# Reading a minibinder interface on a cyanobacterial UPF0175 protein

The starting design was a 91-residue minibinder that rested one strand and one helix against its target, a UPF0175 family protein from Cyanobacteriota. All structures and binding effects described here were predicted by computer, not measured.

Target sequence: MSVIISDEILQAAQISESELKREIAILLFQQKKLDLRKARELAGLPLIEFQRELAHRGIAIYEDVTSFQTEVENLKAWGDL

Starting design: MVRRFKYGDVEIIIEFTKENGVDIWLYIKGEPAIFIRIRNPKDVKLVIELSLELFRGFLKQMGYKKEAEEVIKEVEKNIDELEKLYKEVMN

Predicted starting complex, target first:
């Protein structure tokens, strides 16, 4: 199932599709409904750029030690660290 | 309590407050790049070490490998003092 937002609404809000996806990704990440990887994918941004966007907004990327430790270990296993 | 560790364009800022616990920031050229907040860490040294691991990878990808090595080394040299300061703030 997909969500569709009309061009009329985007024009009225003066926001691009990519800007809207970015805002939705940040919202869902902040509400803990998406993890960092999926939120970044929705935003259409490289991980580095998404992390910087969150930091600029004062949004912590990790607030729980267990998930933080798991993510760091996953990144090391993938060679991303 | 705030401690700042800077080398060139890279700065790591570590803040301890009763309200927020442990805040760890990475700044590049004066702009925030990564923000981590752990409100009630059982092991503050672990939180700092995990943050440094993440920062090392991030900074390497951004082309700041030397700065990462230098600034992280300074944090590591002070990690026991940082833990002591955290415990003092939380008392």
């Amino acid at each position: 199932m997909s969500v569709i937002i009309s061009d009329e609404i985007l024009q009225a809000a003066q926001i691009s599709e990519s800007e809207l996806k970015r805002e939705i990704a940040i919202l869902l990440f902040q509400q803990k409904k998406l993890d960092l990887r999926k939120a970044r994918e929705l935003a259409g941004l490289p991980l580095i750029e998404f992390q910087r966007e969150l930091a600029h907004r004062g949004i912590a990327i990790y607030e729980d030690v267990t998930s933080f430790q798991t993510e760091v270990e996953n990144l090391k296993a993938w060679g991303d660290l | 309590m705030v401690r700042r560790f800077k080398y060139g364009d890279v700065e790591i800022i570590i803040e301890f407050t009763k309200e927020n616990g442990v805040d760890i920031w990475l700044y590049i050229k004066g702009e925030p790049a990564i923000f981590i907040r752990i409100r009630n860490p059982k092991d503050v040294k672990l939180v700092i070490e995990l943050s440094l691991e993440l920062f090392r990878g991030f900074l390497k990808q951004m082309g700041y490998k030397k700065e990462a090595e230098e600034v992280i080394k300074e944090v590591e040299k002070n990690i026991d003092e940082l833990e002591k300061l955290y415990k003092e703030v939380m008392n």

Strand 4 of the binder ran along a target loop, with backbone hydrogen bonds from Phe35 to target Ile61 and from Arg37 to target Tyr62. On helix 1, Leu50 and Leu54 met target Phe68 and its neighbours, while Phe58, Gln61 and Met62 gathered around target Ile48.

Each variant was built on, and compared with, the best design so far, called the baseline. Residues belong to the binder unless assigned to the target.

## The helix face and the strand edge

The first variant was p.Leu46Asn/p.Leu54Ala. Leu46 had only grazed target Val65 and Gln69, whereas Leu54 had packed against target Tyr62 and Phe68. The pair ranked worse and was dropped. Asn46 stayed just as marginal, and Ala54 hardly reached target Phe68, although Ile36 picked up target Tyr62. Lost nonpolar packing at 54 was the likelier cause, but the two substitutions were not separated.

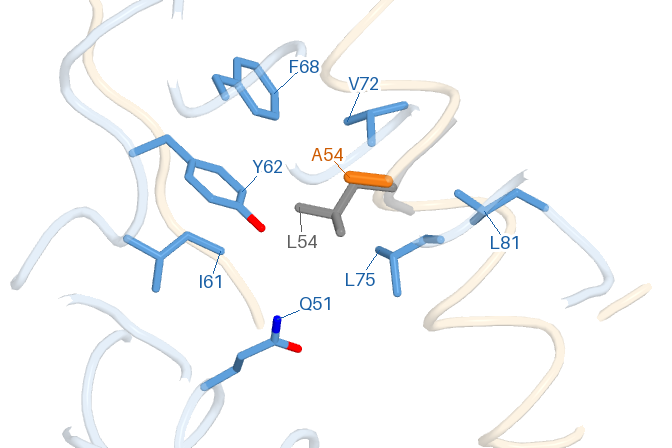
The p.Leu54Ala site with target Tyr62, Phe68 and their neighbours, showing the old side chain in gray, the new one in orange and target residues in blue. Only one of the repeated predictions is pictured each time, with dashes for its possible hydrogen bonds; the text counts only contacts that most of the models share.

In p.Phe35Leu/p.Ile38Met, both changes lay on strand 4. Phe35 had covered target Ala55, Gly58, Ile59 and Ala60, and Ile38 had lain against target Glu63, Asp64 and Val65. This variant was a better predicted binder and became the baseline. Leu35 gave up target Ala55 but kept its backbone hydrogen bond. Met38 added target Tyr62 and Phe68, Ile36 gained target Ile61 and Tyr62, and Phe58 left target Arg52. Methionine's flexible reach toward the aromatic rings may have helped, though the credit belonged to the pair.

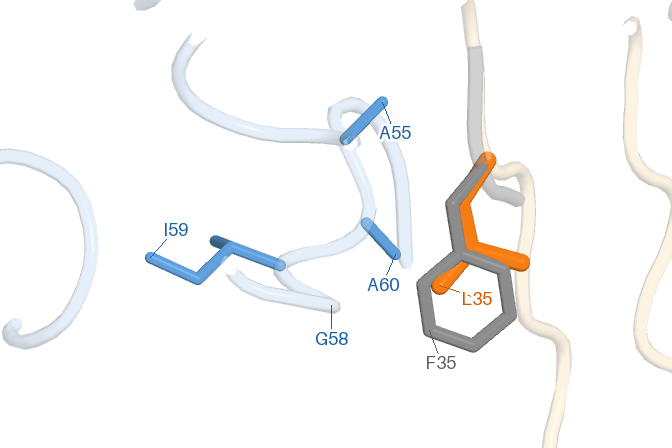
The p.Phe35Leu site beside target Ala55, Gly58, Ile59 and Ala60.

Next, p.Ser51Asp changed a small helix residue that had just brushed target Phe68. Predicted affinity decreased sharply. Asp51 pressed against that ring, while Ile36 lost target Ile61 and Glu53 lost target Val72. A larger, charged group probably fitted badly here, since a carboxylate gives up water to lie against a nonpolar surface.

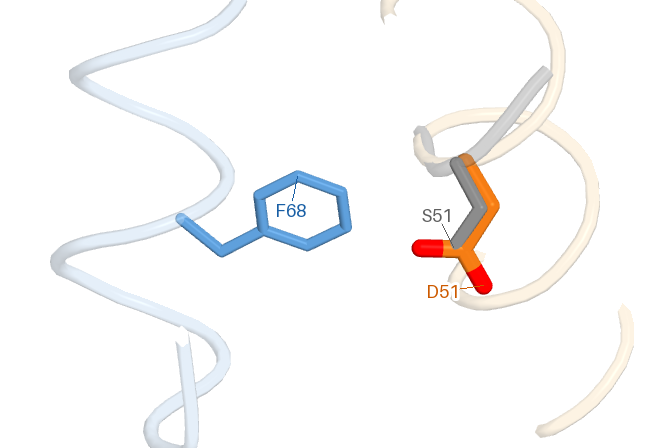
The p.Ser51Asp site next to target Phe68.

The variant p.Leu35Phe/p.Leu54Glu restored the original ring over target Gly58 to Ala60 and replaced the leucine lying on target Tyr62 and Phe68. It came out behind in the prediction. Phe35 regained target Ala55 and Phe58 regained target Arg52, but Glu54 held only target Tyr62, and Glu53 slipped off target Val72. A charge in the aromatic patch was a plausible cause, though the reversal at 35 could have contributed.

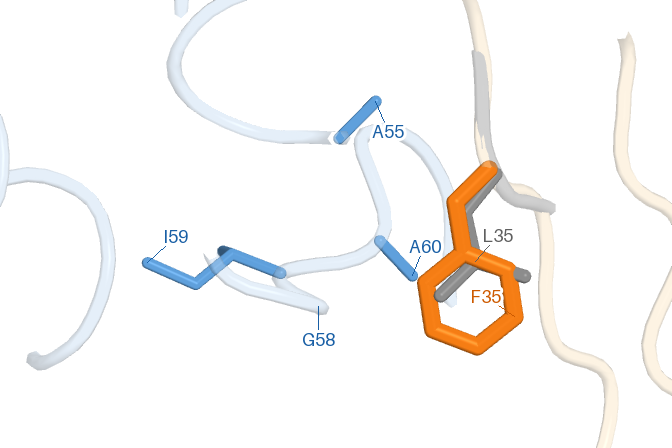
The p.Leu35Phe site with target Ala55, Gly58, Ile59 and Ala60.

With p.Leu54Lys, the leucine against target Tyr62 and Phe68 was changed alone. The substitution was predicted to destabilize the complex, so Leu54 stayed. Lys54 kept both aromatic partners, hydrogen-bonded to target Gln51 and formed a salt bridge with target Glu71, while Ile36 lost target Ile61. The new polar bonds apparently did not repay the cost of placing a charge in largely nonpolar surroundings.

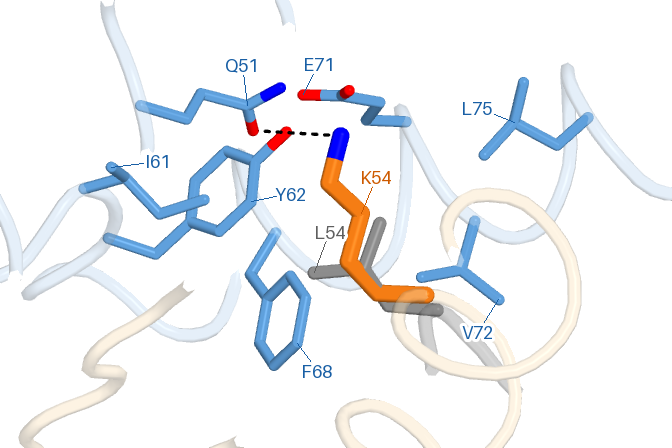
The p.Leu54Lys site among target Gln51, Tyr62, Phe68 and Glu71.

## The flanks of the helix contact

The substitution p.Gln61Arg altered a residue that, in this baseline, made only glancing contact with target Ile48. The ranking was essentially unchanged, and Gln61 was kept. Arg61 hydrogen-bonded to the backbone of target Asp80, while Ile36 lost target Ile61 and Tyr62. A bond at the edge of an interface competes with water, which may explain the lack of gain.

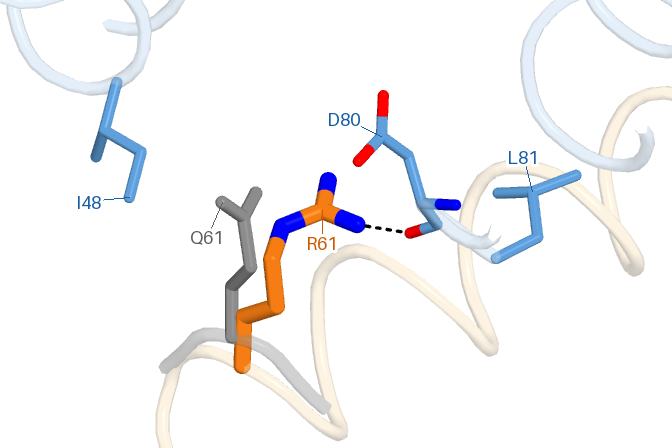
The p.Gln61Arg site near target Ile48, Asp80 and Leu81.

On the opposite flank, p.Leu46Phe replaced the leucine that skimmed target Val65 and Gln69. Predicted affinity increased, and Phe46 entered the baseline. The ring settled against both residues, probably spanning a gap that leucine had left open. Ile36 again lost target Ile61 and Tyr62, so those contacts were a poor guide to the outcome.

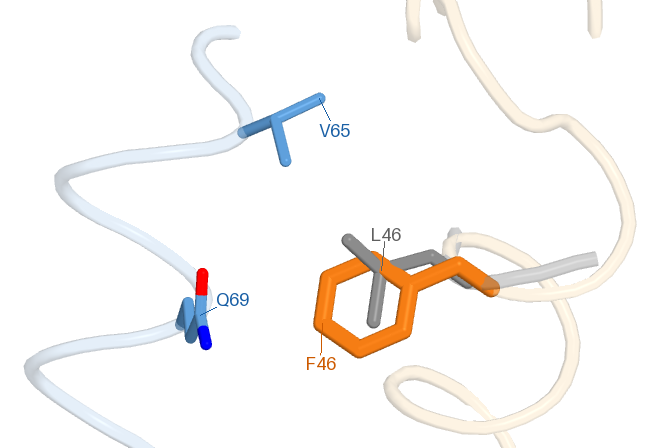
The p.Leu46Phe site facing target Val65 and Gln69.

## The middle of the helix and the start of the strand

The variant p.Leu50Ala shortened a side chain that had rested on target Phe68, Gln69 and Val72. It was a far poorer predicted binder. Ala50 still touched target Phe68 and Val72 but not Gln69. The losses spread, as Phe46 left target Val65, Ser51 left target Phe68 and Leu35 left target Ile59. Leucine's bulk seemed to help seat the surrounding interface.

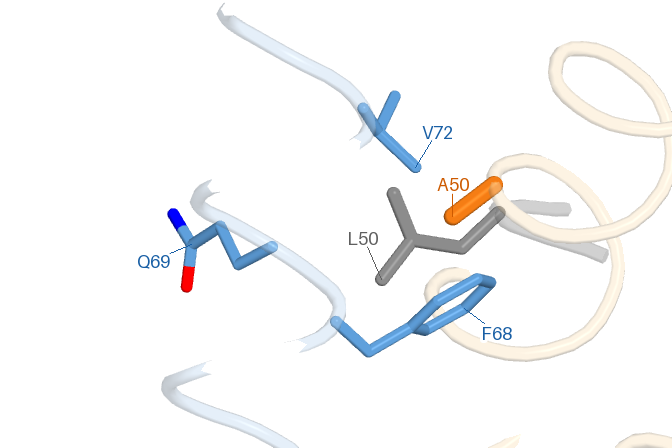
The p.Leu50Ala site opposite target Phe68, Gln69 and Val72.

In p.Pro32Leu/p.Leu54Val, the proline had lain on target Ala55 and His56, and the leucine on target Tyr62 and Phe68. The combination ranked far worse. No reliable arrangement of the complex emerged, so there were no contacts to interpret. Valine is shorter than leucine and less suited to helices, and removing proline loosens a backbone, so either change might have been responsible.

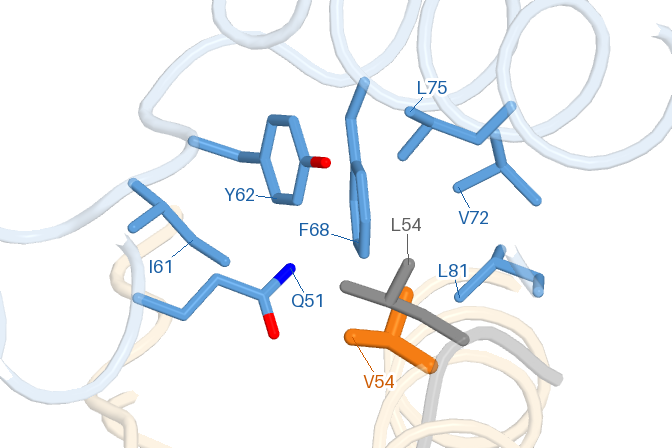
The p.Leu54Val site with target Ile61, Tyr62, Phe68 and Val72.

The single substitution p.Pro32His replaced the same proline on target Ala55 and His56. This variant fell behind the baseline in the prediction. His32 retained both partners, and only the contact of Leu35 with target Ile59 disappeared. The contacts explained little, though proline's rigidity may have helped position the strand.

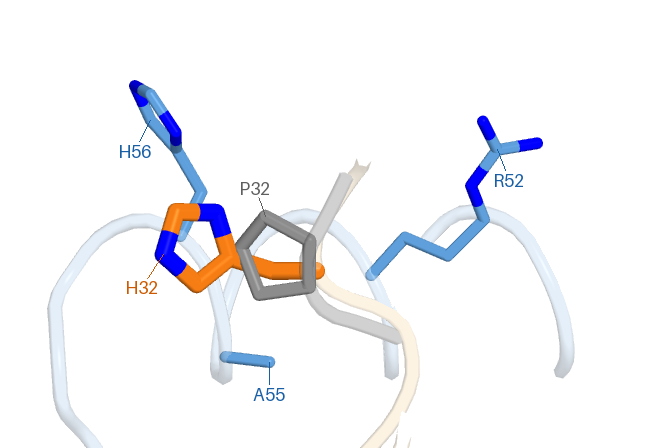
The p.Pro32His site beside target Arg52, Ala55 and His56.

Then p.Ser51Ile put a branched, nonpolar group in place of the serine, which by now sat snugly on target Phe68. It was predicted to destabilize the complex severely, and no binding mode could be assigned with confidence. With both aspartate and isoleucine faring badly, limited room was a better shared explanation than charge.

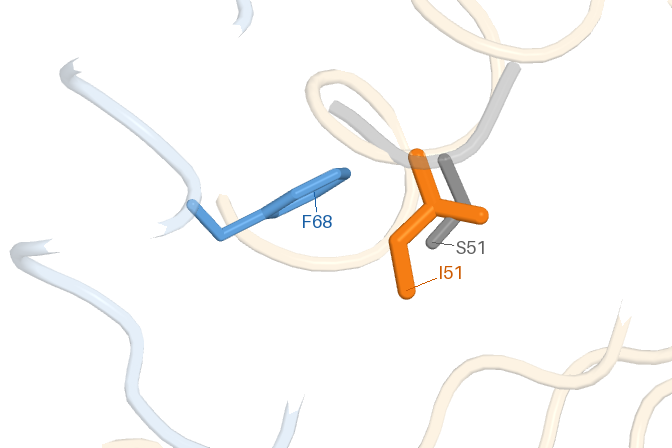
The p.Ser51Ile site next to target Phe68.

The variant p.Leu54Tyr exchanged the leucine on target Tyr62 and Phe68 for an aromatic residue. It came out ahead in the prediction and was carried forward. Tyr54 no longer packed on target Tyr62, but it contacted target Ile61, Phe68, Val72 and Leu75 and hydrogen-bonded to target Gln51. Ile36 also recovered target Ile61 and Tyr62. Lysine had reached the same glutamine, so tyrosine's advantage probably lay in making that bond without a charge while filling more of the nonpolar pocket.

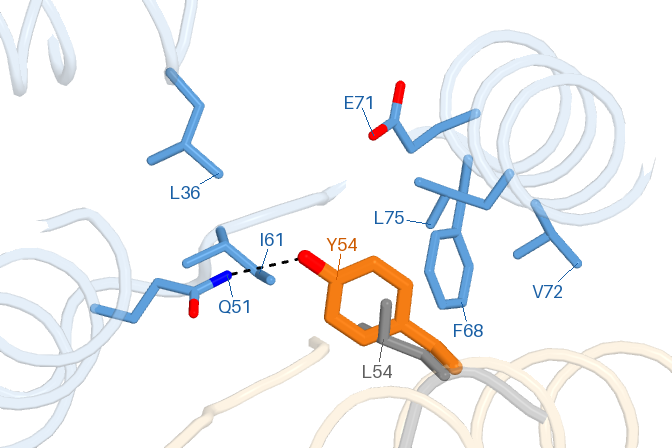
The p.Leu54Tyr site among target Gln51, Ile61, Phe68, Val72 and Leu75.

## Around the aromatic pocket and along the rim

In p.Ile34Leu/p.Met38Ile, Ile34 had touched target Ile61, and Met38 had spanned target Tyr62 to Val65 as well as Phe68. Predicted affinity stayed about level, and neither substitution was adopted. Leu34 added target Gln51, Ile38 lost both aromatic partners, and Tyr54 picked up target Tyr62. Gains may have offset losses, or methionine's extra reach may have mattered little in this setting.

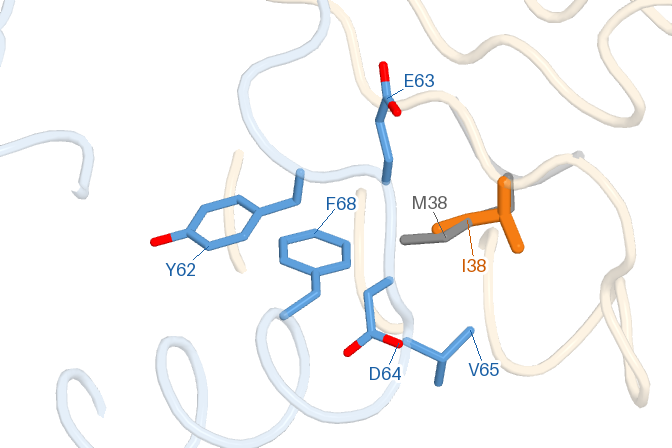
The p.Met38Ile site along target Tyr62, Glu63, Asp64, Val65 and Phe68.

The substitution p.Met62Val shortened a side chain resting on target Ile48. The variant ranked about even with the baseline, which kept Met62. Val62 preserved the contact, although Glu31 lost target His56 and Phe58 lost target Gln51. A smaller nonpolar group seemed sufficient here.

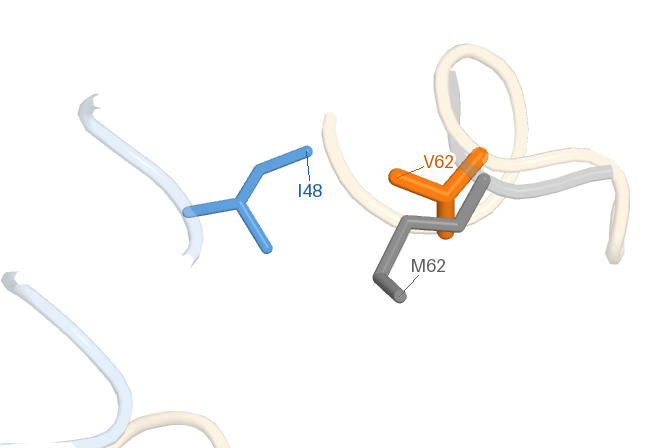
The p.Met62Val site against target Ile48.

With p.Tyr54His, a different ring replaced the tyrosine that had bonded to target Gln51 and packed on target Ile61, Phe68, Val72 and Leu75. Predicted affinity fell steeply. His54 lay against target Ile61, Tyr62 and Phe68, but lost the hydrogen bond along with target Val72 and Leu75. Aromatic character alone was evidently insufficient, probably because histidine is shorter and more polar.

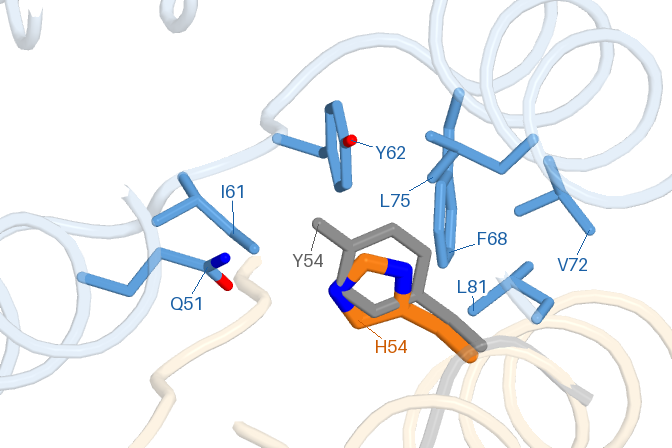
The p.Tyr54His site with target Gln51, Ile61, Tyr62, Phe68, Val72 and Leu75.

The variant p.Asn40Glu changed a loop residue that had no lasting contact with the target. It was neither a better nor a poorer predicted binder, and Asn40 remained. Glu40 found no steady partner either, consistent with a position outside the interface.

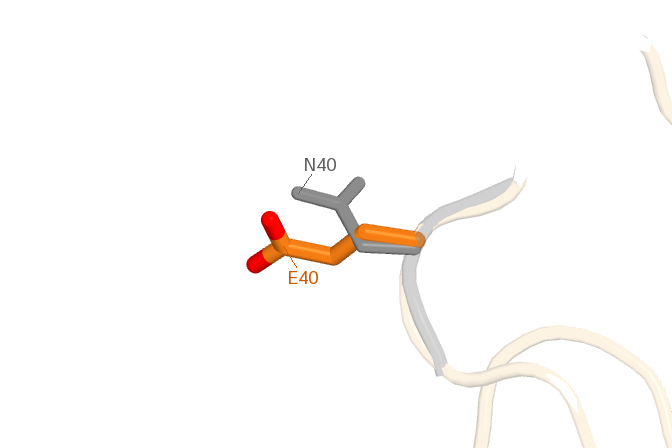
The p.Asn40Glu site, with no target residue close enough to be drawn.

On strand 4, p.Glu31Leu removed a glutamate that had leaned on target His56. The prediction hardly moved, and the baseline stood. Leu31 left the histidine and only brushed target Arg52, which Ala33 now contacted. This rim position appeared to offer a nonpolar side chain little to cover.

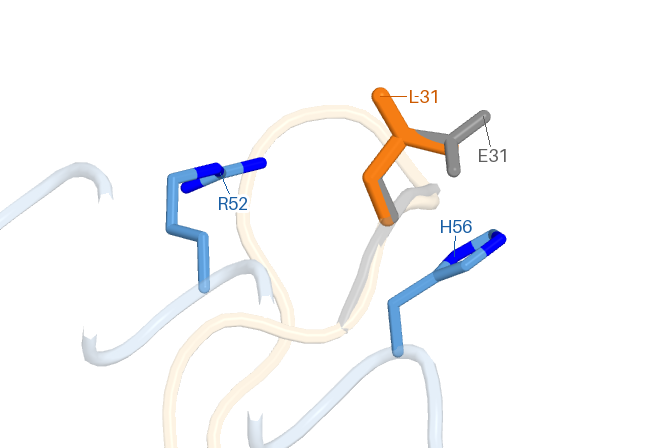
The p.Glu31Leu site near target Arg52 and His56.

In p.Leu35Glu/p.Leu50Val, Leu35 had covered target Gly58 to Ala60 and bonded through its backbone to target Ile61, while Leu50 had rested on target Phe68, Gln69 and Val72. The variant came out far behind in the prediction and was discarded, with no trustworthy placement on the target. Shortening residue 50 had already proved costly, and a charge over the uncharged target loop may have added to the damage, but their shares could not be separated.

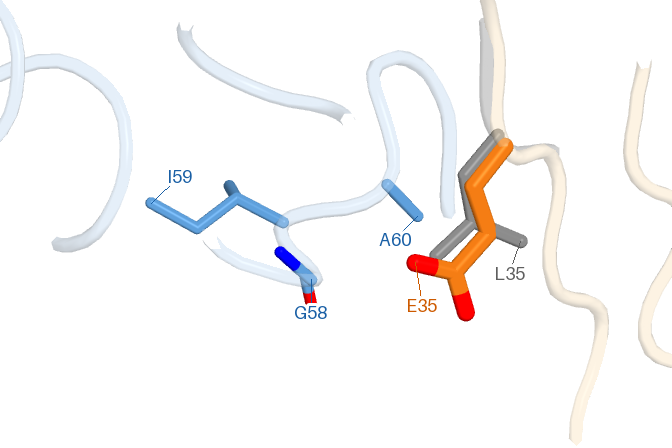
The p.Leu35Glu site beside target Gly58, Ile59 and Ala60.

## The interface as a whole

The best design carried p.Phe35Leu/p.Ile38Met/p.Leu46Phe/p.Leu54Tyr. It ranked far better than the starting design, and its interface was predicted with confidence.

Final design: MVRRFKYGDVEIIIEFTKENGVDIWLYIKGEPAILIRMRNPKDVKFVIELSLEYFRGFLKQMGYKKEAEEVIKEVEKNIDELEKLYKEVMN

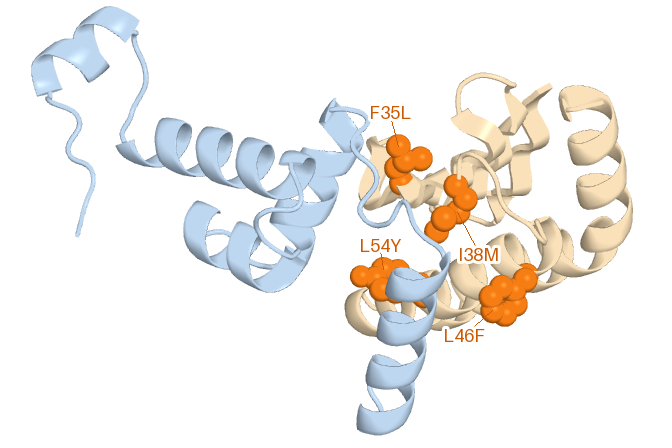
The final complex, with the target in pale blue, the binder in pale orange and side chains that differ from the start as orange spheres.

The predictions favored close, uncharged packing around target Phe68. On helix 1, that meant phenylalanine at 46 over target Val65 and Gln69, a full-length leucine at 50, and a small serine at 51. At 54 they favored tyrosine, which reached target Val72 and Leu75 while hydrogen-bonding to target Gln51.

On strand 4, the preferred design kept its backbone bonds to target Ile61 and Tyr62, with proline at 32 and nonpolar side chains at 34, 35, 36 and 38. Leu35 and Met38 were favored as a pair, without either being shown to be essential. Positions 31, 40, 61 and 62 tolerated the substitutions tried, with no predicted gain.

The predictions argued against shortening residue 50, enlarging residue 51, replacing Pro32, or putting a small or charged side chain at 54, even one able to form a salt bridge.